Redesigning a nanobody against elongation factor G, one design at a time

The target is elongation factor G from the bacterium Aquisphaera giovannonii, and the sequence used here may be only one domain of it. Elongation factor G is the GTPase that helps move the ribosome along messenger RNA during protein synthesis. The binder is a nanobody, a single antibody domain that reaches its target mainly through three variable loops, CDR1, CDR2 and CDR3. All the structures and binding outcomes discussed here are computed, not measured.

Target sequence: MALWTVDREFDQPIRHACLTASGGSYVAVFTLRLAPDLDDAAVRFVNAVEDPEVGHWALHIEEGVRAYVETRAAAGFPVGYLRVTLVEITLHPVDSQPYRFREAAVMAMTQAFEAVGVELS
Starting binder sequence: EVKLVESGGGLVQPGGSLRLSCAASGSNLRNMATGWYRQTPGKQRDLVADILRSGEIYYGDSVKGRFTISRDNTKNTVYLQMNSLKPEDTAVYYCYGFLGPAGDYWGQGTQVTVSS

Folding the sequences together gives this model.
């Protein structure tokens, strides 16, 4: 019944660090914008990056966002009234792998909810 | 608690076929994004094929048209049908599962060798 959302619009950058084949430090880099959406109880994901190459990468990020939301619901802290927008992404042709972007999306959602998460009464 | 066990690897001639299986326990496959990655020595694991929880499927560029991933939720098993195999497909193939904050899960890997 009591859903969790964010208390304000909040940009959560994420730079998921790991050793890569190219020697770079980051395997997934993007920014999620979280905002309350009090007109809609659902969690909505929007890809705002206008680059055709980004399309399927955004779906991997959404998979991580959805997995975070489902885990919260199972733990008794369901999420709703939330819009999550992908606003920036950096892709590396060798180092970018889908599972890294899913991991990073969970990290971004976790950090954002620690910072601005609020339970609606 | 979640375990992924691969089978079906082996030695095959160029142009041949193999079918890999990954049996999951400790969670239902419908609760996870799952798929296959492969690794050659000195390189990171590369995407072969993924199935998202939505059912959407993605393939690595080098295997499109030759490999087919499928999932049987009643057997809690994901499969990789590999056709028209090339020496470049030689690698250790890992089954992979993603449960969000619960983490990433990897099988132990199965060797596929394509050689005449």
């Amino acid at each position: 019944m009591a859903l969790w959302t964010v208390d304000r619009e909040f940009d959560q950058p994420i730079r998921h660090a790991c050793l890569t084949a190219s020697g770079g430090s980051y395997v997934a880099v993007f920014t999620l914008r979280l905002a309350p959406d009090l007109d809609d109880a659902a969690v909505r994901f929007v890809n705002a990056v206008e680059d055709p190459e980004v399309g399927h990468w955004a779906l991997h990020i959404e998979e991580g966002v959805r997995a975070y939301v489902e885990t919260r619901a199972a733990a008794g802290f369901p999420v709703g009234y939330l819009r999550v927008t992908l606003v920036e992404i950096t892709l590396h042709p060798v180092d970018s792998q889908p599972y890294r972007f899913r991991e990073a999306a969970v990290m971004a959602m976790t950090q954002a909810f620690e910072a601005v998460g609020v339970e609606l009464s | 608690e979640v375990k992924l066990v691969e089978s079906g690897g082996g030695l095959v001639q160029p142009g041949g076929s193999l079918r890999l299986s990954c049996a999951a326990s400790g969670s239902n496959l419908r609760n996870m994004a799952t798929g296959w990655y492969r690794q050659t020595p000195g390189k990171q694991r590369d995407l072969v094929a993924d199935i998202l929880r939505s059912g959407e499927i993605y393939y690595g560029d080098s295997v499109k048209g030759r490999f087919t991933i499928s999932r049987d939720n009643t057997k809690n098993t994901v499969y990789l049908q590999m056709n028209s195999l090339k020496p470049e497909d030689t690698a250790v193939y890992y089954c992979y599962g993603f449960l969000g904050p619960a983490g990433d899960y990897w099988g132990q890997g199965t060797q596929v060798t394509v050689s005449s």

Residues are numbered sequentially along each chain shown, not by an antibody numbering scheme.

The site on the target is mostly helical. One stretch runs from His56 to Thr71 and offers Leu59, His60, Glu63, Ala67 and Glu70. Another runs from Pro98 to Val106 and offers Tyr99, Arg102 and Glu103. A loop with Val94, Asp95 and Gln97 lies at the edge. The surface is therefore mixed: acids, an important arginine, and small greasy patches.

In the starting binder, the framework residues Tyr37, Gln44, Asp46 and Leu47 hold the target's 94 to 99 region. CDR2 and CDR3 cover most of the rest. Each design below changes the best binder so far, which we call the template.

The first design carries Ala33Ile in CDR1, Tyr58Gln in CDR2 and Asp104Arg in CDR3. In the template, Ala33 rests on the target's Glu63, Tyr58 lies against His56 and His60, and Asp104 sits beside Glu103, an acid next to an acid. This variant is predicted to bind the target less tightly than the template, which stays as it is. The model gives no trustworthy placement for the new side chains. An arginine should suit Glu103 on charge alone, so the contacts do not explain the result, and the replacements cannot be separated.

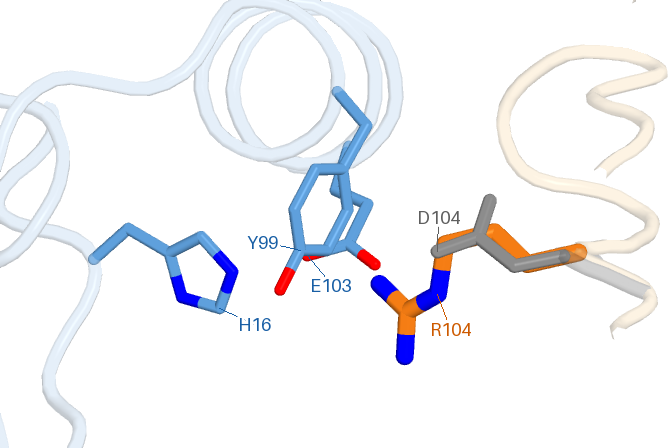
Asp104Arg laid onto the earlier design's pose, near the target's His16, Tyr99 and Glu103, with the old side chain gray, the new one orange and the target's residues blue. In every panel, a dashed line is a polar contact in that particular model; the discussion ignores those that don't recur across predictions.

The next design makes one replacement, Tyr96Gly in CDR3. Tyr96 lies against the target's Tyr99. Computed for Tyr96Gly: weaker binding to the target, so the template is kept. No reliable new contact can be read. Glycine has no side chain, so the likely cause is the loss of the aromatic ring that met Tyr99.

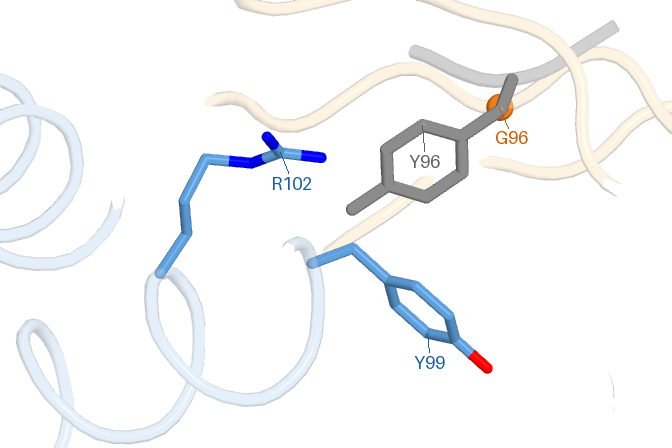
Tyr96Gly, with Tyr99 and Arg102 of the target.

Now take Arg53Leu and Tyr58Arg in CDR2 together with Phe98Trp in CDR3. Arg53 forms salt bridges with the target's Glu63 and Glu70, Tyr58 covers His56 and His60, and Phe98 reaches Glu63, Gly64, Ala67, Arg102 and Val106. These replacements are expected to render the binder less potent than the template, which does not change. The new side chains have no dependable position. One plausible contributor is the loss of the aromatic ring at position 58, though the group leaves the blame shared.

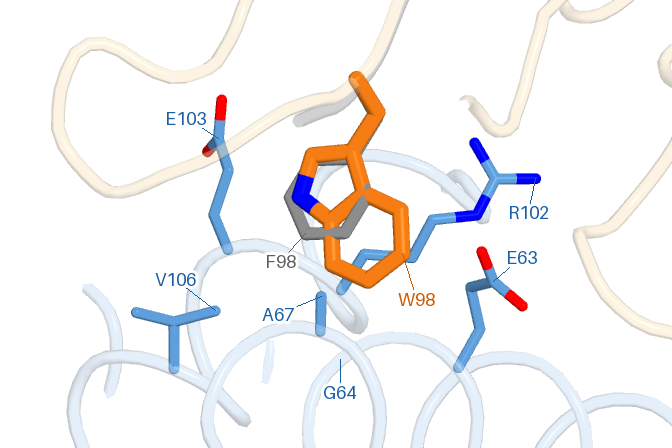
Phe98Trp laid onto the earlier design's pose, with Glu63, Gly64, Ala67, Arg102, Glu103 and Val106 of the target.

Another design combines Tyr58Arg with Phe98Tyr and Asp104Glu. The old residues are the ones just described: Tyr58 on the histidines, Phe98 across the gap between the target's helical stretches, and Asp104 beside Glu103. The modelled interaction with the target suffers, and the template carries on unaltered. Again the new contacts cannot be trusted. Glu104 keeps a negative charge close to Glu103, which probably does not help, but its share of the result is unknown.

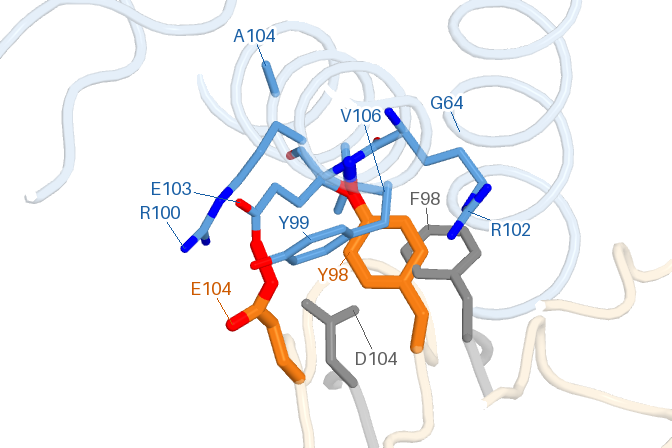
Phe98Tyr and Asp104Glu, with Gly64, Tyr99, Arg100, Arg102, Glu103, Ala104 and Val106 of the target.

Asp50Tyr is tested alone. Asp50, in CDR2, forms a salt bridge with the target's Arg102. Set against the template, the variant's predicted binding is inferior, and the template remains. The model does not place Tyr50 with confidence. The simplest inference is that a neutral tyrosine cannot replace the negative charge that paired with Arg102.

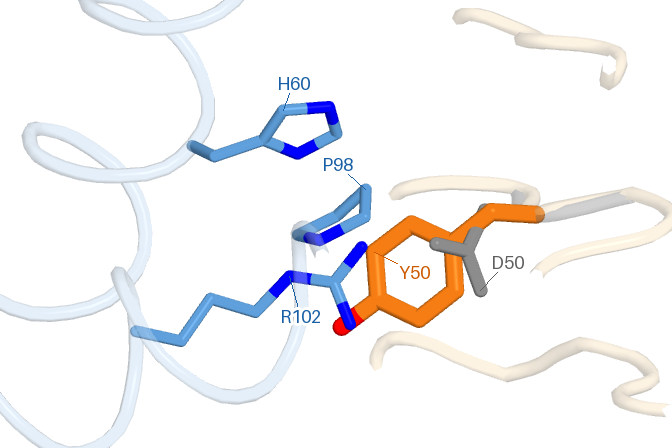
Asp50Tyr laid onto the earlier design's pose, with His60, Pro98 and Arg102 of the target.

The next design joins Ala33Phe, Pro101Phe and Asp104Pro. Ala33 touches Glu63, Pro101 in CDR3 lies against the target's Tyr68, Thr71 and Val106, and Asp104 neighbours Glu103. This variant is predicted to bind less tightly than the template, and nothing is carried forward. The pose is too uncertain to show new contacts. Phenylalanine is much larger than alanine or proline, so crowding at positions 33 and 101 is a reasonable suspicion.

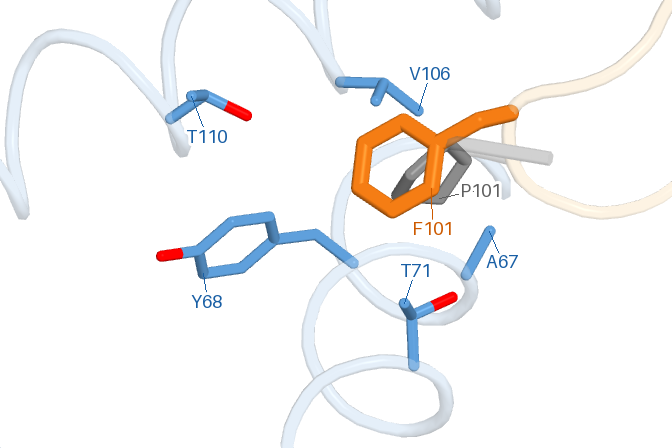
Pro101Phe, with Ala67, Tyr68, Thr71, Val106 and Thr110 of the target.

Pro101Phe returns in other company, with Leu52Lys and Glu56Tyr in CDR2. Leu52 makes only slight contact with the target's Leu59, His60, Glu63 and Arg102, and Glu56 grazes Leu59. Pro101 has the contacts given above. Computed for this combination: weaker binding to the target, and the template holds its place. No new contact is reliable. A charged lysine is a poor match for greasy Leu59, which may contribute, but the bulky Phe101 is present too.

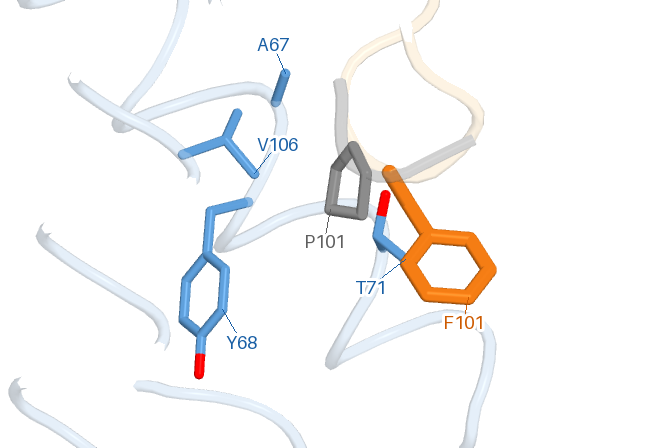
Pro101Phe laid onto the earlier design's pose, with Ala67, Tyr68, Thr71 and Val106 of the target.

Position 50 comes up again, this time as Asp50Ser alone. The residue replaced is the acid that pairs with the target's Arg102. Asp50Ser is predicted to render the binder less potent than the template, which is retained. Ser50 has no dependable placement. Serine is polar but uncharged, so it cannot form the salt bridge, and that loss is the likely reason.

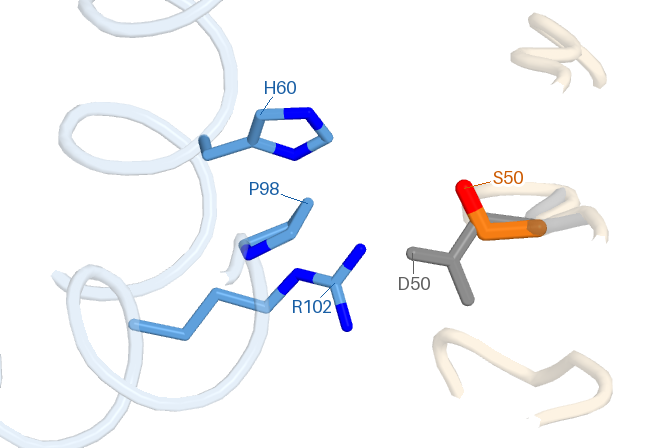
Asp50Ser laid onto the earlier design's pose, with His60, Pro98 and Arg102 of the target.

The following design carries Tyr58Phe, Pro101Ala and Asp104Ser. The old side chains lie on His56 and His60, on Tyr68, Thr71 and Val106, and beside Glu103, respectively. The modelled interaction with the target benefits, and this variant becomes the template. Phe58 keeps to the histidines and also meets Leu59. The backbone of Ala101 hydrogen-bonds to Thr71, and Ser104 hydrogen-bonds to Glu103, while Arg53 loses its contact with Ala67. Removing the like charge beside Glu103 probably helps, but the three replacements are not tested apart.

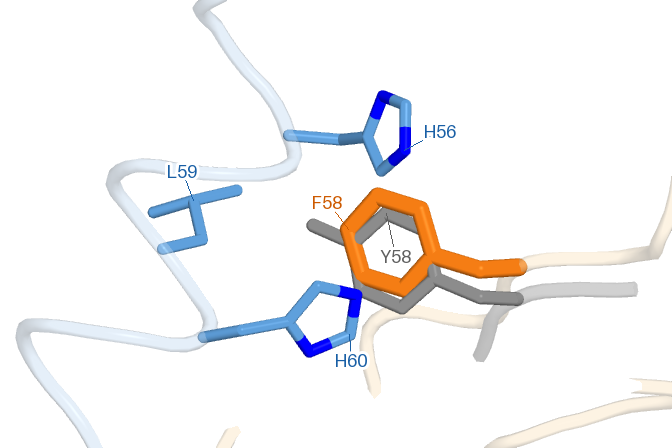
Tyr58Phe, with His56, Leu59 and His60 of the target.

On this new template, Gly100Ala in CDR3 is tried alone. Gly100 only grazes the target's Ala67 and Thr71. Set against the template, the variant's predicted binding is practically indistinguishable, and the template is not replaced. Ala100 does lie on Ala67 and Glu70, and its backbone hydrogen-bonds to Thr71. In exchange, Arg53 no longer rests on Glu63 and Ala101 no longer rests on Thr71. The gains and losses may roughly cancel.

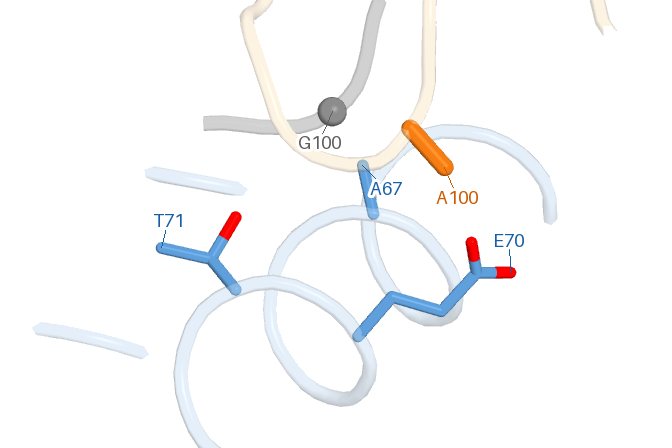
Gly100Ala, with Ala67, Glu70 and Thr71 of the target.

Gly100Ala appears again beside Leu99Asn and Ala102Arg, all in CDR3. Gly100 makes the slight contacts just described, while Leu99 and Ala102 have no steady contact with the target. This variant is predicted to bind about as tightly as the template, which stays. Ala100 makes the same new contacts as before, and Ala101 gives up its own at Thr71. Asn99 and Arg102 of the binder still touch nothing steadily, which fits the small effect.

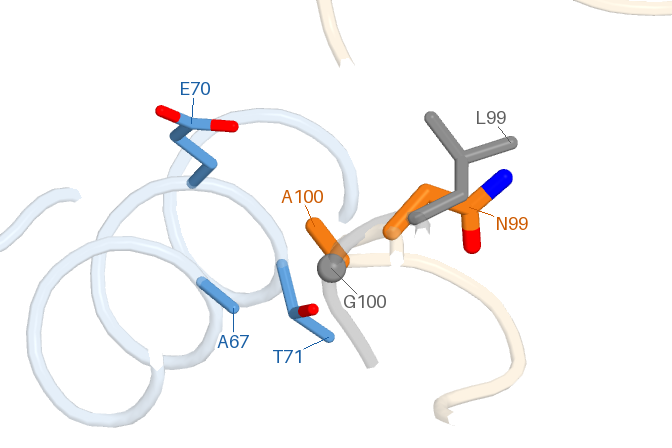
Gly100Ala and Leu99Asn, with Ala67, Glu70 and Thr71 of the target.

Next come Leu52Asn, Arg53Gly and Ala101Ser. In the current template Leu52 rests on Leu59. Arg53 forms salt bridges with Glu63 and Glu70, and its side chain also hydrogen-bonds to the backbone of Glu63. Ala101 holds Thr71 through its backbone. Computed for this combination: about the same binding to the target, so the template continues. Asn52 and Ser101 make only light contact, and Gly53 keeps a backbone hydrogen bond to Glu63. Contacts from Ala33 and Gln44 disappear as well. So much loss with so little predicted effect is not explained by the contacts.

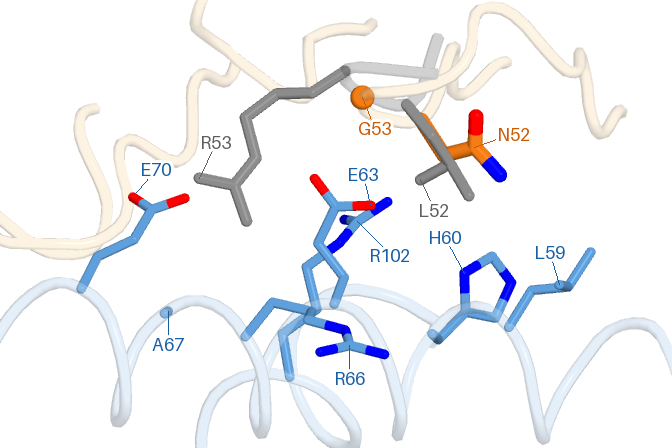
Arg53Gly and Leu52Asn, with Leu59, His60, Glu63, Arg66, Ala67, Glu70 and Arg102 of the target.

Leu52Ile is a single, conservative replacement at a residue that rests on the target's Leu59. It is predicted to render the binder more potent than the template, and it is carried forward. Ile52 stays on Leu59 and also reaches Glu63, while Ala33 and Phe98 lose their contacts with Glu63. Both side chains are greasy and equal in size, so the different branching of isoleucine may simply suit this spot better.

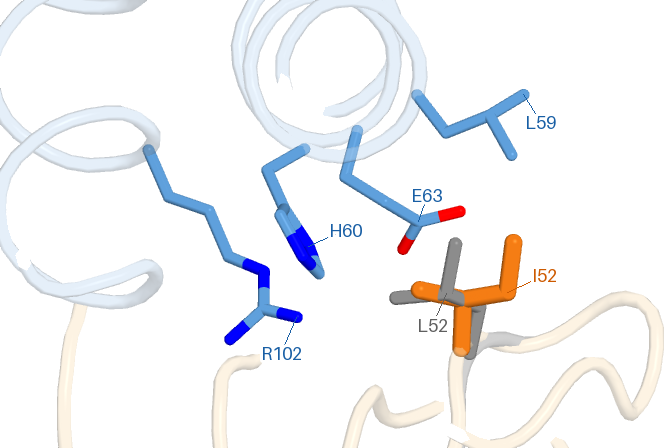
Leu52Ile, with Leu59, His60, Glu63 and Arg102 of the target.

Asp50Gly is now tried on the template that contains Ile52. Asp50 still forms its salt bridge with Arg102. The modelled interaction with the target suffers badly, and the template is unchanged. No convincing pose emerges. Glycine offers neither charge nor side chain, so the lost partner for Arg102 is again the likely cause.

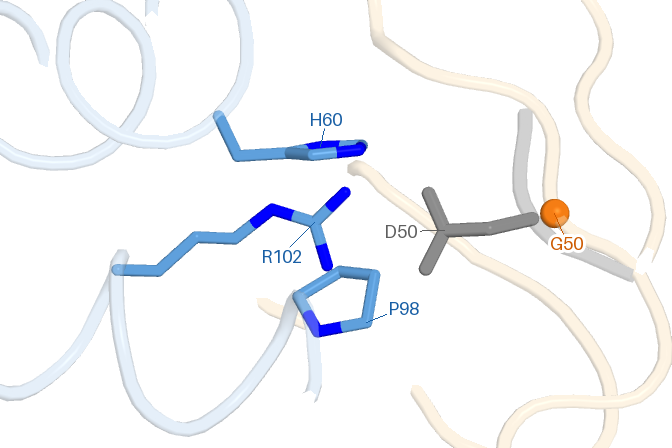
Asp50Gly laid onto the earlier design's pose, with His60, Pro98 and Arg102 of the target.

The next design combines Ile52Glu, Tyr96Phe and Ser104Glu. Ile52 rests on Leu59 and Glu63. Tyr96 lies on Tyr99 and hydrogen-bonds to Arg102, and Ser104 hydrogen-bonds to Glu103. Set against the template, the variant is predicted to be far inferior, and the template stands. The new contacts cannot be read with confidence. Glu52 and Glu104 both bring negative charge near acids of the target, a likely source of trouble, although Tyr96Phe may share in it.

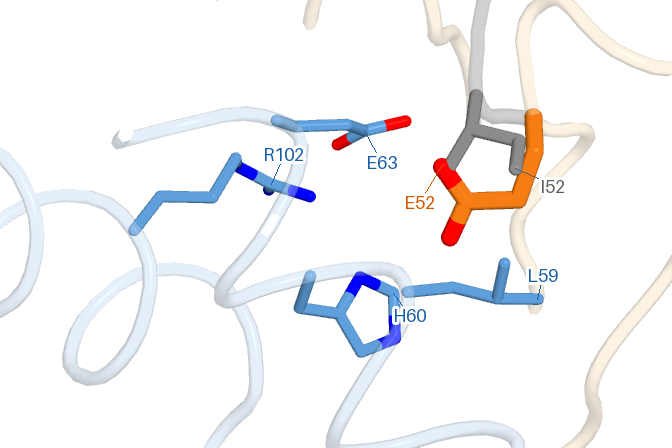
Ile52Glu, with Leu59, His60, Glu63 and Arg102 of the target.

Ala33Gly, Tyr96Phe and Phe98Val are made together. Ala33 now only grazes Glu63 and Arg102, Tyr96 has the contacts just given, and Phe98 rests on Gly64, Ala67 and Arg102. This variant is predicted to bind the target far less tightly than the template, which is kept. The binder also sits differently: Phe96 meets Leu59 and His60, Val98 meets Gly55, His56 and Leu59, and Gly33 grazes His56. Valine is smaller than phenylalanine and has no ring, so it may fail to hold the original placement, but the group does not isolate this.

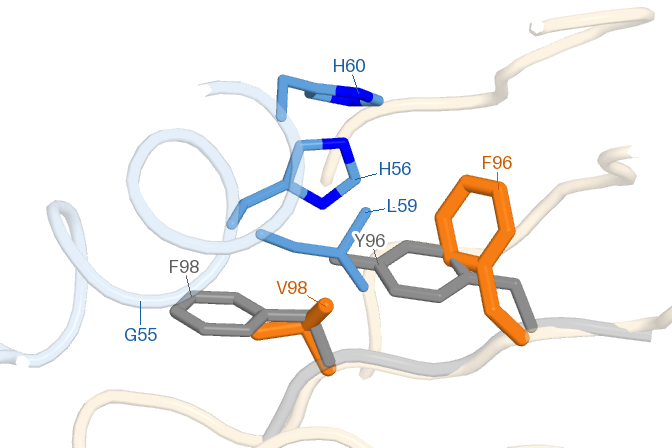
Phe98Val and Tyr96Phe in the new pose, with the old binder laid onto it and Gly55, His56, Leu59 and His60 of the target.

Another combination is Arg53Tyr, Gly100Leu and Ser104Glu. Arg53 forms salt bridges with Glu63 and Glu70, Gly100 grazes Ala67 and Thr71, and Ser104 hydrogen-bonds to Glu103. Computed for this combination: much weaker binding to the target, with the template left in place. The pose is not dependable. Losing Arg53 is not a sufficient explanation, since Gly53 appeared in a design that held level. The negative charge of Glu104 beside Glu103 is a plausible contributor.

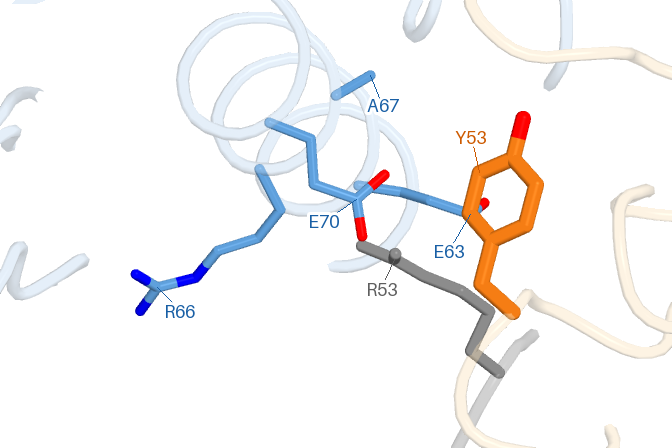
Arg53Tyr, with Glu63, Arg66, Ala67 and Glu70 of the target.

The next design has Asn28Ile and Met32Tyr in CDR1, with Gly100Ala in CDR3. Asn28 and Met32 have no steady contact with the target, and Gly100 only grazes it. Together they are predicted to render the binder more potent than the template, and this variant takes its place. Tyr32 lies on Glu63, Arg66, Ala67 and Glu70, and its side chain hydrogen-bonds to Glu70 and to the backbone of Arg66. Ala100 rests on Ala67 and Glu70, while Ile28 still has no steady contact. Arg53 loses its salt bridge with Glu63, and Ala101 its packing on Thr71. Tyrosine's ring and hydroxyl probably matter most, since Gly100Ala alone was level earlier, but Met32Tyr is not tested alone.

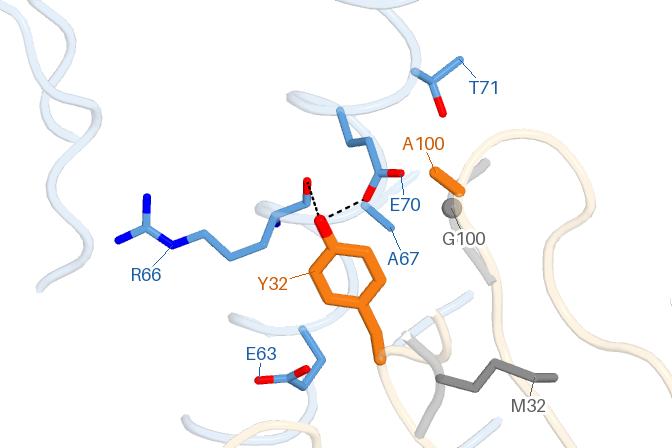
Met32Tyr and Gly100Ala, with Glu63, Arg66, Ala67, Glu70 and Thr71 of the target.

This is the best design overall, and it is predicted to bind far better than the starting binder. It differs from the start by Asn28Ile, Met32Tyr, Leu52Ile, Tyr58Phe, Gly100Ala, Pro101Ala and Asp104Ser.

Final binder sequence: EVKLVESGGGLVQPGGSLRLSCAASGSILRNYATGWYRQTPGKQRDLVADIIRSGEIFYGDSVKGRFTISRDNTKNTVYLQMNSLKPEDTAVYYCYGFLAAAGSYWGQGTQVTVSS

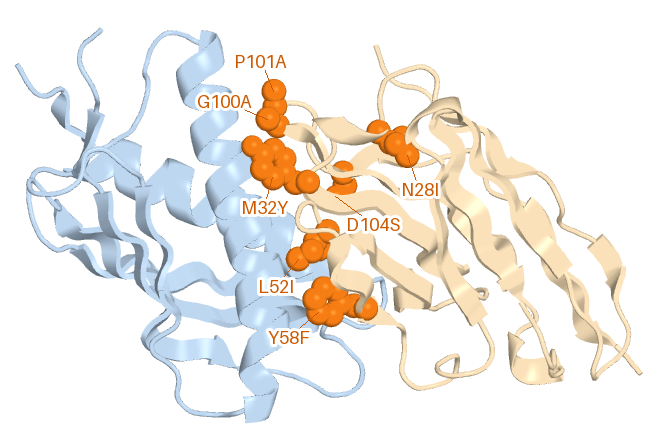
The whole final complex, with the target pale blue, the binder pale orange, and the side chains that differ from the start as orange spheres.

What does this target want from a binder? The firmest lesson is at position 50, where the predictions favor an acid to pair with the target's Arg102. Tyrosine, serine and glycine were each tried alone there, and each was predicted to be weaker. Position 96 favors tyrosine, which meets Tyr99 and Arg102. Glycine alone is predicted to be weaker, and phenylalanine appears only in groups that fall far behind. Position 52 favors a greasy side chain against Leu59. Isoleucine improves on leucine by itself, while lysine and glutamate occur only in weaker groups.

Other lessons are less certain, because the replacements came together. Position 58 seems to want an aromatic ring near His56, Leu59 and His60, and phenylalanine serves well. Position 98 appears best left as phenylalanine. Positions 33 and 101 seem to favor small residues, with phenylalanine the one to avoid, although glycine at 33 also sits in a losing group. Position 104, beside Glu103, favors small, uncharged serine over an acid, but arginine and proline fared no better there, so charge is not the whole story. Tyrosine at position 32 is a promising way to reach Glu70 and Arg66. Arg53 faces acids and looks useful, yet its importance is unproven.

The framework contacts with the target's 95 to 100 region, made by Tyr37, Gln44, Arg45, Asp46, Leu47 and Trp106, were never varied. Keeping them is the cautious choice, not a tested rule.